# Fitting a helical minibinder to a GIY-YIG domain

A surface that mixes nonpolar side chains, exposed backbone groups and charged residues poses a chemical problem: a binder must cover the greasy parts without stranding polar groups away from water. The target here, a GIY-YIG domain-containing protein from Bacteria candidate phyla, presents such a surface.

Target sequence: MDERYFVYIITNYENTVLYTGITNNLQKRIEEHKKGISVNFFSNKYRLFKLVWFEEFPAPKEAITIEKKIKGWVRRKKIALIKSKNPNFKDLSTFR

Starting 93-residue minibinder: EENIENFELEDLEKLVREIGKLIEKLTNPEQYEEAQELLEKLIDAYYAAMKKENEAEEKEDRERYRRIQARIGRHLKRLARKMERFLKEQEKQ

Backbone model:
């Protein structure tokens, strides 16, 4: 209950594939996405590497609720969420 | 719903095979959101298999988890291609 949780969205270069996830260690999880799934299973076109949205939550129940809500959204609504903070779909994992 | 990261080896194998069959049934652009749900389950299953491979004590179990990961990769490639096609077809309207 004391650990911070992150809900996040990653995408490929052309923003055609979206993945919503939850983690208590965002940087490690994004590195795992970039190295494990993207390198081994996707062509360059579909490589999931760009962190385009995230939000920190103080409690795991709140984060889980929000993650499930976002996963249930249609694509247009997910795109609107991303654009609200990141209109240019920049990779937020590179601005640390 | 069940937490995929707690699935046992055989449950993961079954899940990934079942998702493979569901991908074959995706033929209509209106199924984009169904495809999105399958994509998310496949990625969650990949993480579970990767974590369990690292924890497995037996070489045979590690090899099975690695095969699950490879199968997920093939499914993800097919699924992403269908999702891109569905998205483009929807945009023509």

The binder's second helix lies against target residues including Y19, I37 and R75, while its third reaches the target's T16, F42 and Y46. Each variant is made from the incumbent, the best design so far, and compared with it. All structures and binding effects described here are computed predictions, not measurements.

## A49→S

The complex bearing A49→S is likely no different in strength from the incumbent's. Neither alanine nor serine makes a lasting target contact from this position in helix 2, so the added hydroxyl appears to find no partner across the interface. A49 stays.

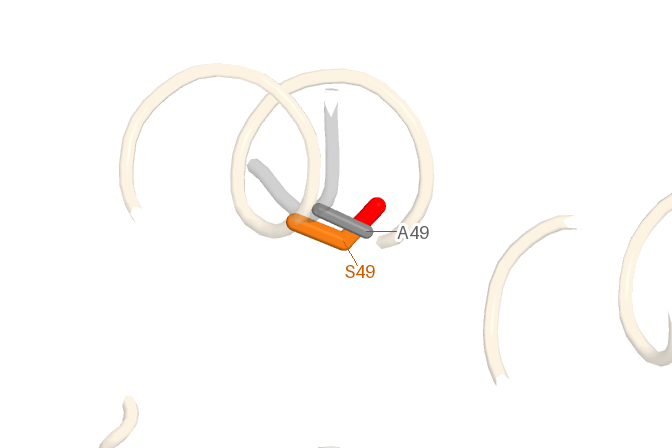
A49→S, with the old side chain gray and the new one orange; target residues, otherwise blue, are too distant to be drawn. The close-ups each come from a single predicted structure, whose polar contacts are dashed; only those that persist from model to model count as bonds in the text.

## A80→R

The A80→R binder is predicted to bind far more weakly than the incumbent. Alanine in helix 3 rests against the target's F42 and Y46, whereas the arginine variant cannot be placed reliably. A long, charged side chain probably fits poorly where a methyl group meets aromatic rings.

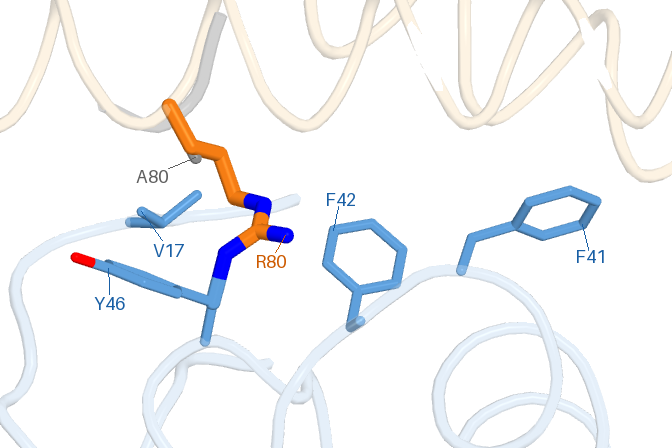
A80→R beside target residues V17, F41, F42 and Y46.

## E40→G

With E40→G, predicted binding stays put. The helix 2 glutamate lies against target K71 and forms a salt bridge with target K78, while glycine only grazes target Y19. New contacts, from binder Q36 to target L18 and binder K77 to target F41, may offset the loss. E40 is retained.

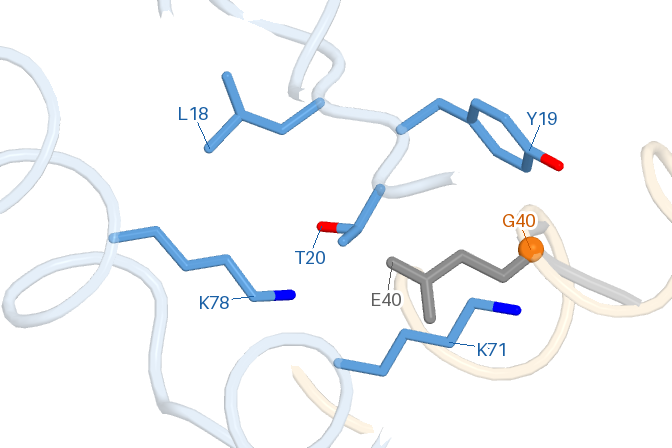
E40→G with target residues Y19, K71 and K78.

## E33→Q

The complex with E33→Q is likely about as tight as the incumbent's. Glutamate in helix 2 contacts target V74 and hydrogen-bonds to the backbone of target R75. Glutamine bonds to the backbone of target W73 instead, apparently a fair exchange in this setting, and is not adopted.

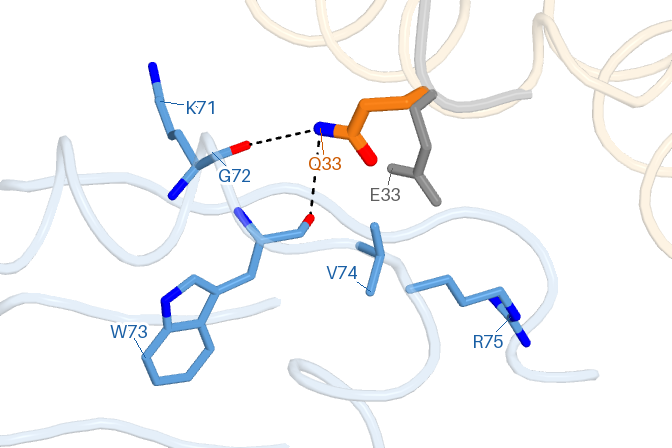
E33→Q near target residues W73, V74 and R75.

## E40→I

The E40→I variant is expected to bind much more weakly. Glutamate's contacts with target K71 and K78 give way to an uncertain binding arrangement. Since glycine is tolerated, lost charge alone is an unlikely cause; isoleucine's branched, nonpolar bulk is more plausible.

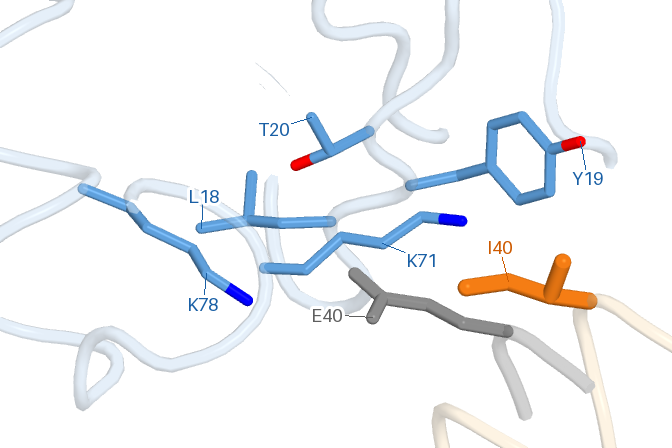
E40→I among target residues Y19, T20, K71 and K78.

## R81→W

With R81→W, computed binding holds steady. Both side chains merely brush target Y46 from helix 3, so the large indole ring seems to gain no useful surface. The incumbent stands.

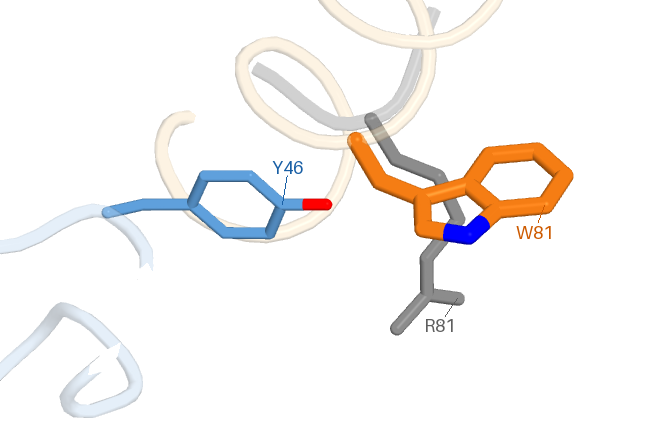
R81→W next to target Y46.

## A80→K

The complex bearing A80→K is likely looser. Lysine keeps alanine's contacts with target F42 and Y46, reaches target V17 and hydrogen-bonds to the backbone of target Y46. These added contacts do not explain the decline, though crowding or partial burial of the charge might.

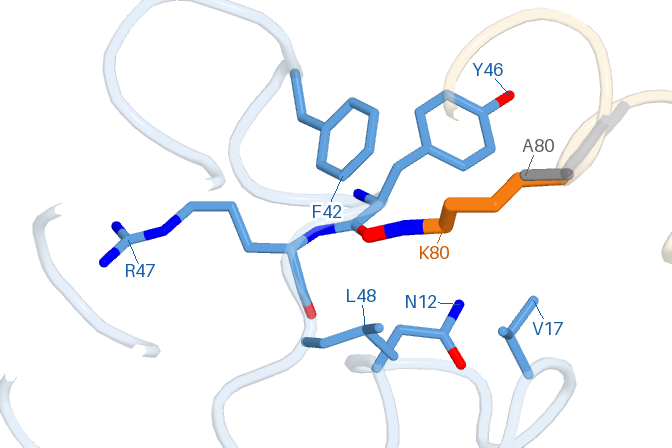
A80→K with target residues including V17, F42 and Y46.

## A80→E

The A80→E binder is modelled as binding far more weakly. Alanine's fit against target F42 and Y46 is replaced by no dependable arrangement. Both signs of charge now fare badly here, which suggests a problem of size or charge burial.

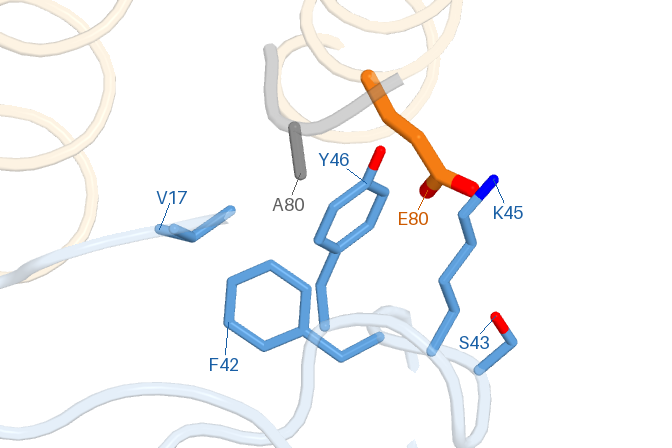
A80→E beside target residues F42, K45 and Y46.

## Q69→I

With Q69→I, predicted binding is essentially unchanged. Glutamine in helix 3 skims target F41; isoleucine settles against that ring, as does binder K77. The nonpolar pairing is chemically reasonable but brings no evident benefit, and Q69 remains.

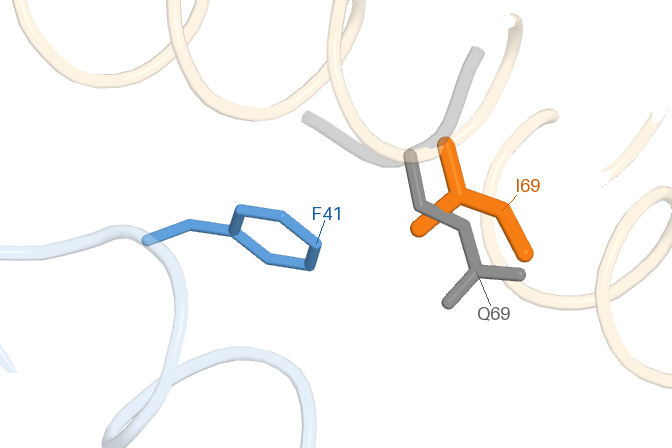
Q69→I next to target F41.

## Y46→A

The complex with binder Y46→A is likely as tight as before. This helix 2 tyrosine covers target I37 and F41, and alanine keeps only the latter contact. Binder M50 now meets target G36 and binder L76 meets target F41, perhaps compensating. The tyrosine stays.

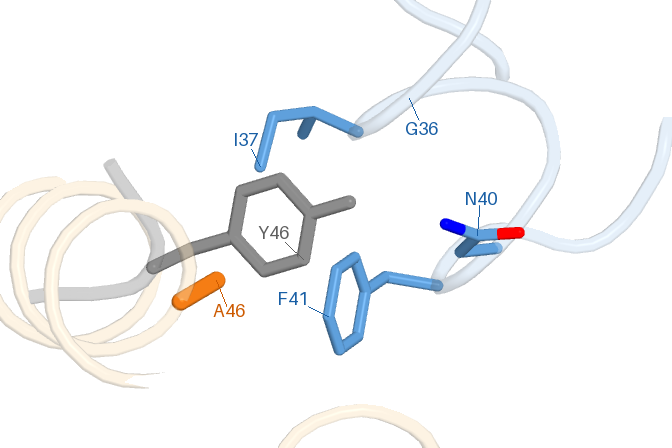
Binder Y46→A with target residues G36, I37, N40 and F41.

## M83→V

The M83→V binder is predicted to bind more strongly than the incumbent. Methionine in helix 3 has no persistent target contact, and valine only lightly touches target T16 and V17.

More changes occur elsewhere. Binder Q36 rests on target L18, binder E40 hydrogen-bonds to the backbone of target T20, and binder E84 meets target T16, although binder Y32 loses its bond to that threonine's backbone. The shorter side chain may let the helices seat better. This variant becomes the incumbent.

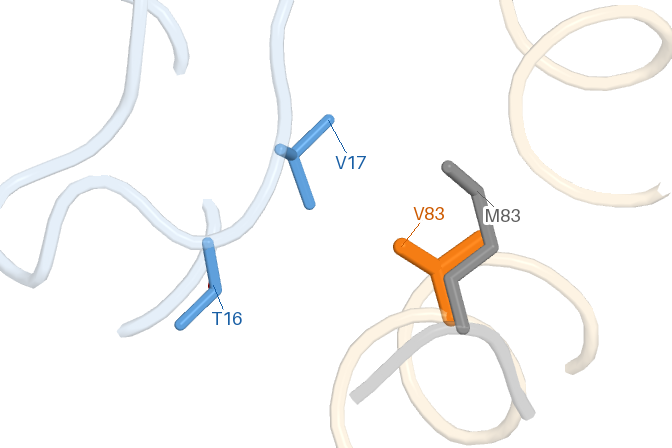
M83→V beside target residues T16 and V17.

## L87→E

With L87→E, predicted binding drops sharply. Leucine in helix 3 lies against target T16 and R75. Glutamate forms a salt bridge with that arginine, but binder Y47 loses its contact with target E32 and its bond to the backbone of target H33. The ion pair apparently cannot replace leucine's nonpolar fit.

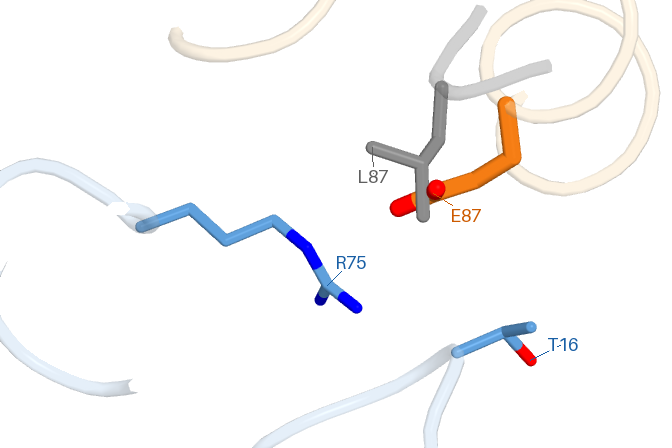
L87→E with target residues T16 and R75.

## E40→M

The complex bearing E40→M is likely far looser. In this incumbent, glutamate touches target Y19, bonds to the backbone of target T20 and pairs with target K78. The methionine variant finds no well-defined placement, again suggesting that nonpolar bulk suits this partly polar spot poorly.

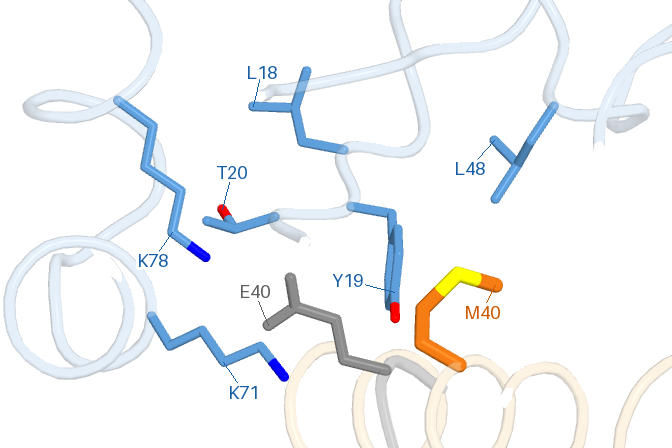
E40→M among target residues Y19, T20, K71 and K78.

## Q36→N

The Q36→N variant is expected to bind more strongly. Asparagine, one methylene shorter, keeps the hydrogen bond from helix 2 to the backbone of target L18 while giving up glutamine's packing against that residue. Binder Y32 regains its bond to the backbone of target T16, and binder V83 now sits against target V17.

Making the same bond with a shorter reach may draw the neighboring surfaces together. The new incumbent carries Q36→N + M83→V.

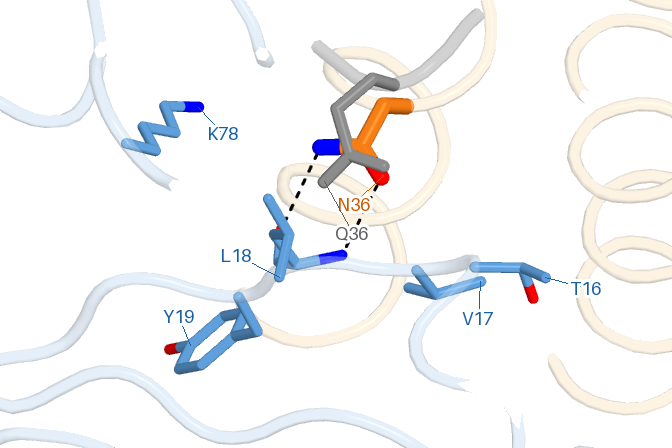
Q36→N near target residues T16, V17 and L18.

## E33→Q with Q36→N + M83→V

With E33→Q on this incumbent, computed binding falls steeply. Glutamate's contact with target V74 and bond to the backbone of target R75 dwindle to glancing contacts along target K71 to V74. Glutamine makes no replacement bond to target W73 this time, which may explain why a previously neutral substitution is now costly.

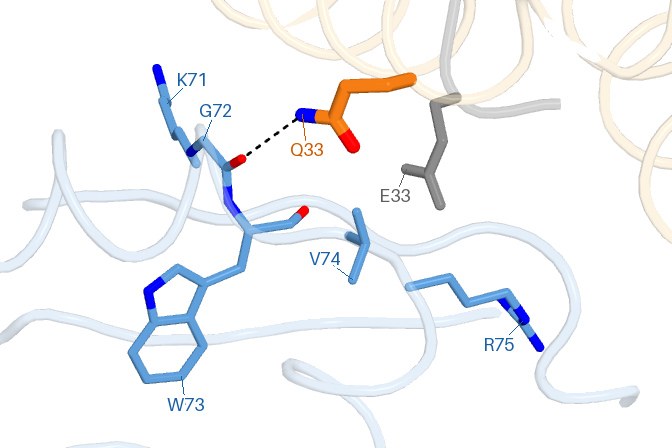
E33→Q alongside target residues K71 through R75.

## E40→I with Q36→N + M83→V

The complex with E40→I added is likely looser than the incumbent's. Isoleucine preserves the contact with target Y19, which binder D44 now also leans on. Its hydrocarbon side chain cannot supply glutamate's hydrogen bond to the backbone of target T20, and may keep water from that group as well.

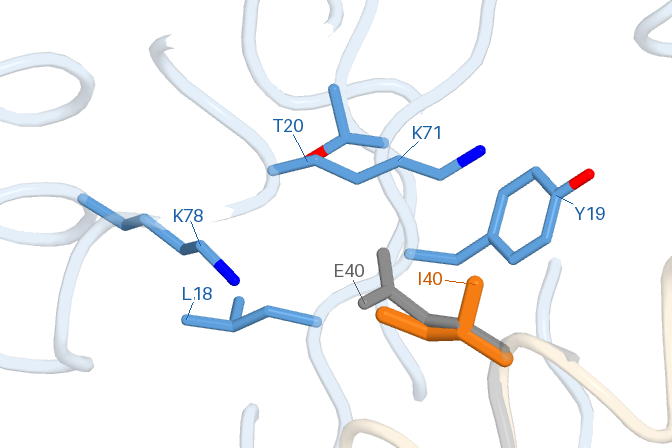
E40→I beside target residues L18, Y19 and T20.

## L87→E with Q36→N + M83→V

Given L87→E, this binder is predicted to bind far more weakly. The side chain leaves target T16 and R75, forming a salt bridge with target K45 and both touching and hydrogen-bonding to target Y46.

Binder Y32 loses target R75, and binder A80 loses target Y46. Binder L39 and Y47 gain contacts with target F42 and R29, respectively, while binder D44 approaches the like-charged target E67. Such widespread change suggests that leucine helps hold the interface in register.

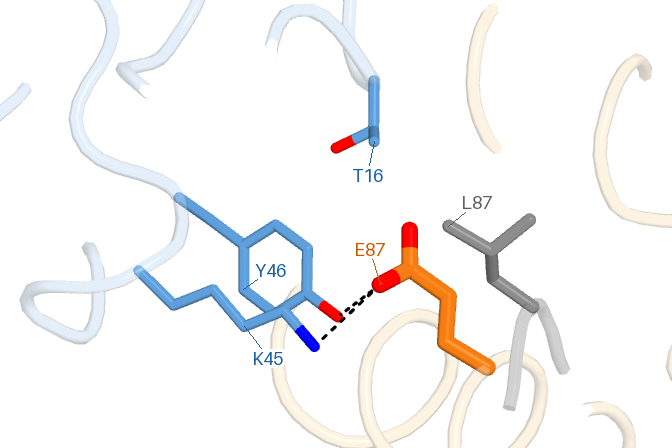
L87→E with target residues T16, K45 and Y46, the old binder superimposed on the new arrangement.

## A80→G

With A80→G, expected binding goes down markedly. Alanine rests on target Y46, which glycine scarcely reaches. The binder shifts, parting its V83 from target V17 and its E84 from target T16. Alanine's methyl group probably both fills a small space and steadies the helix.

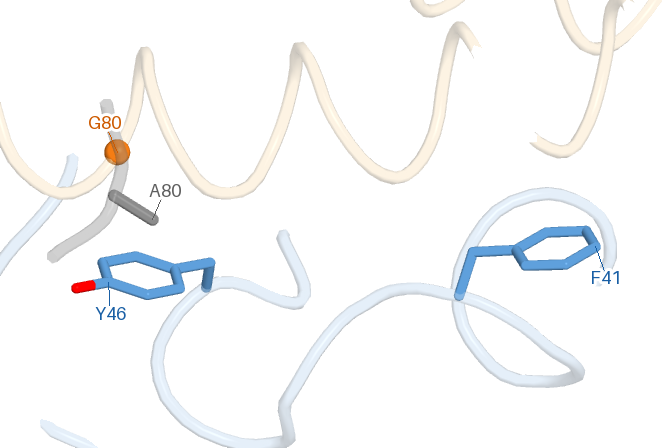
A80→G near target residues F41 and Y46.

## Y32→F

The complex bearing Y32→F is likely looser. Tyrosine in helix 2 lies against target R75 and hydrogen-bonds to it and to the backbone of target T16. Phenylalanine, lacking the hydroxyl, meets target V17 instead. Binder E33 loses target V74 and R75, binder L39 moves from target V17 to F42, and binder D44 nears the like-charged target E67. The hydroxyl appears to anchor this end of the helix, and Y32 stays.

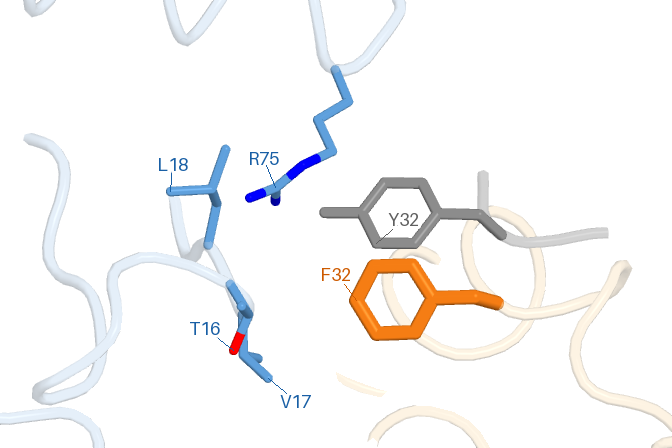
Y32→F with target residues T16, V17, L18 and R75.

## Q36→N + M83→V

The best design carries Q36→N + M83→V. It is predicted to bind far better than the start, with a confidently modelled interface.

Final sequence: EENIENFELEDLEKLVREIGKLIEKLTNPEQYEEANELLEKLIDAYYAAMKKENEAEEKEDRERYRRIQARIGRHLKRLARKVERFLKEQEKQ

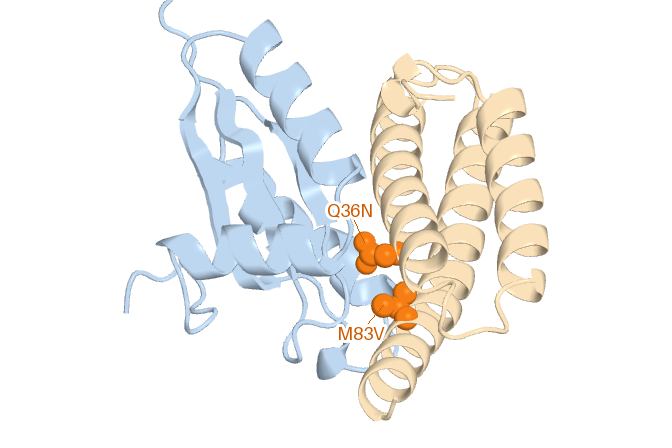
The final complex, with the target pale blue, the binder pale orange and the side chains changed by Q36→N + M83→V as orange spheres.

On binder helix 2, the predictions favor polar groups that reach the target's backbone: tyrosine at 32, glutamate at 33, a short amide at 36 and glutamate at 40, although glycine is tolerated there in the starting design. Binder L39, I43, D44, Y47 and, on helix 3, E84 also line the interface, but their preferences are untested.

On helix 3, the predictions favor closely sized nonpolar side chains: alanine at 80 against target Y46, valine at 83 against target V17, and leucine at 87 against target T16 and R75. The substitutions tried at binder positions 46, 49, 69 and 81 matter little. The predictions disfavor glycine or large charged residues at 80, nonpolar bulk at 40, loss of the hydroxyl at 32, glutamine at 33 once N36 and V83 are present, and glutamate at 87, even when it gains a salt bridge.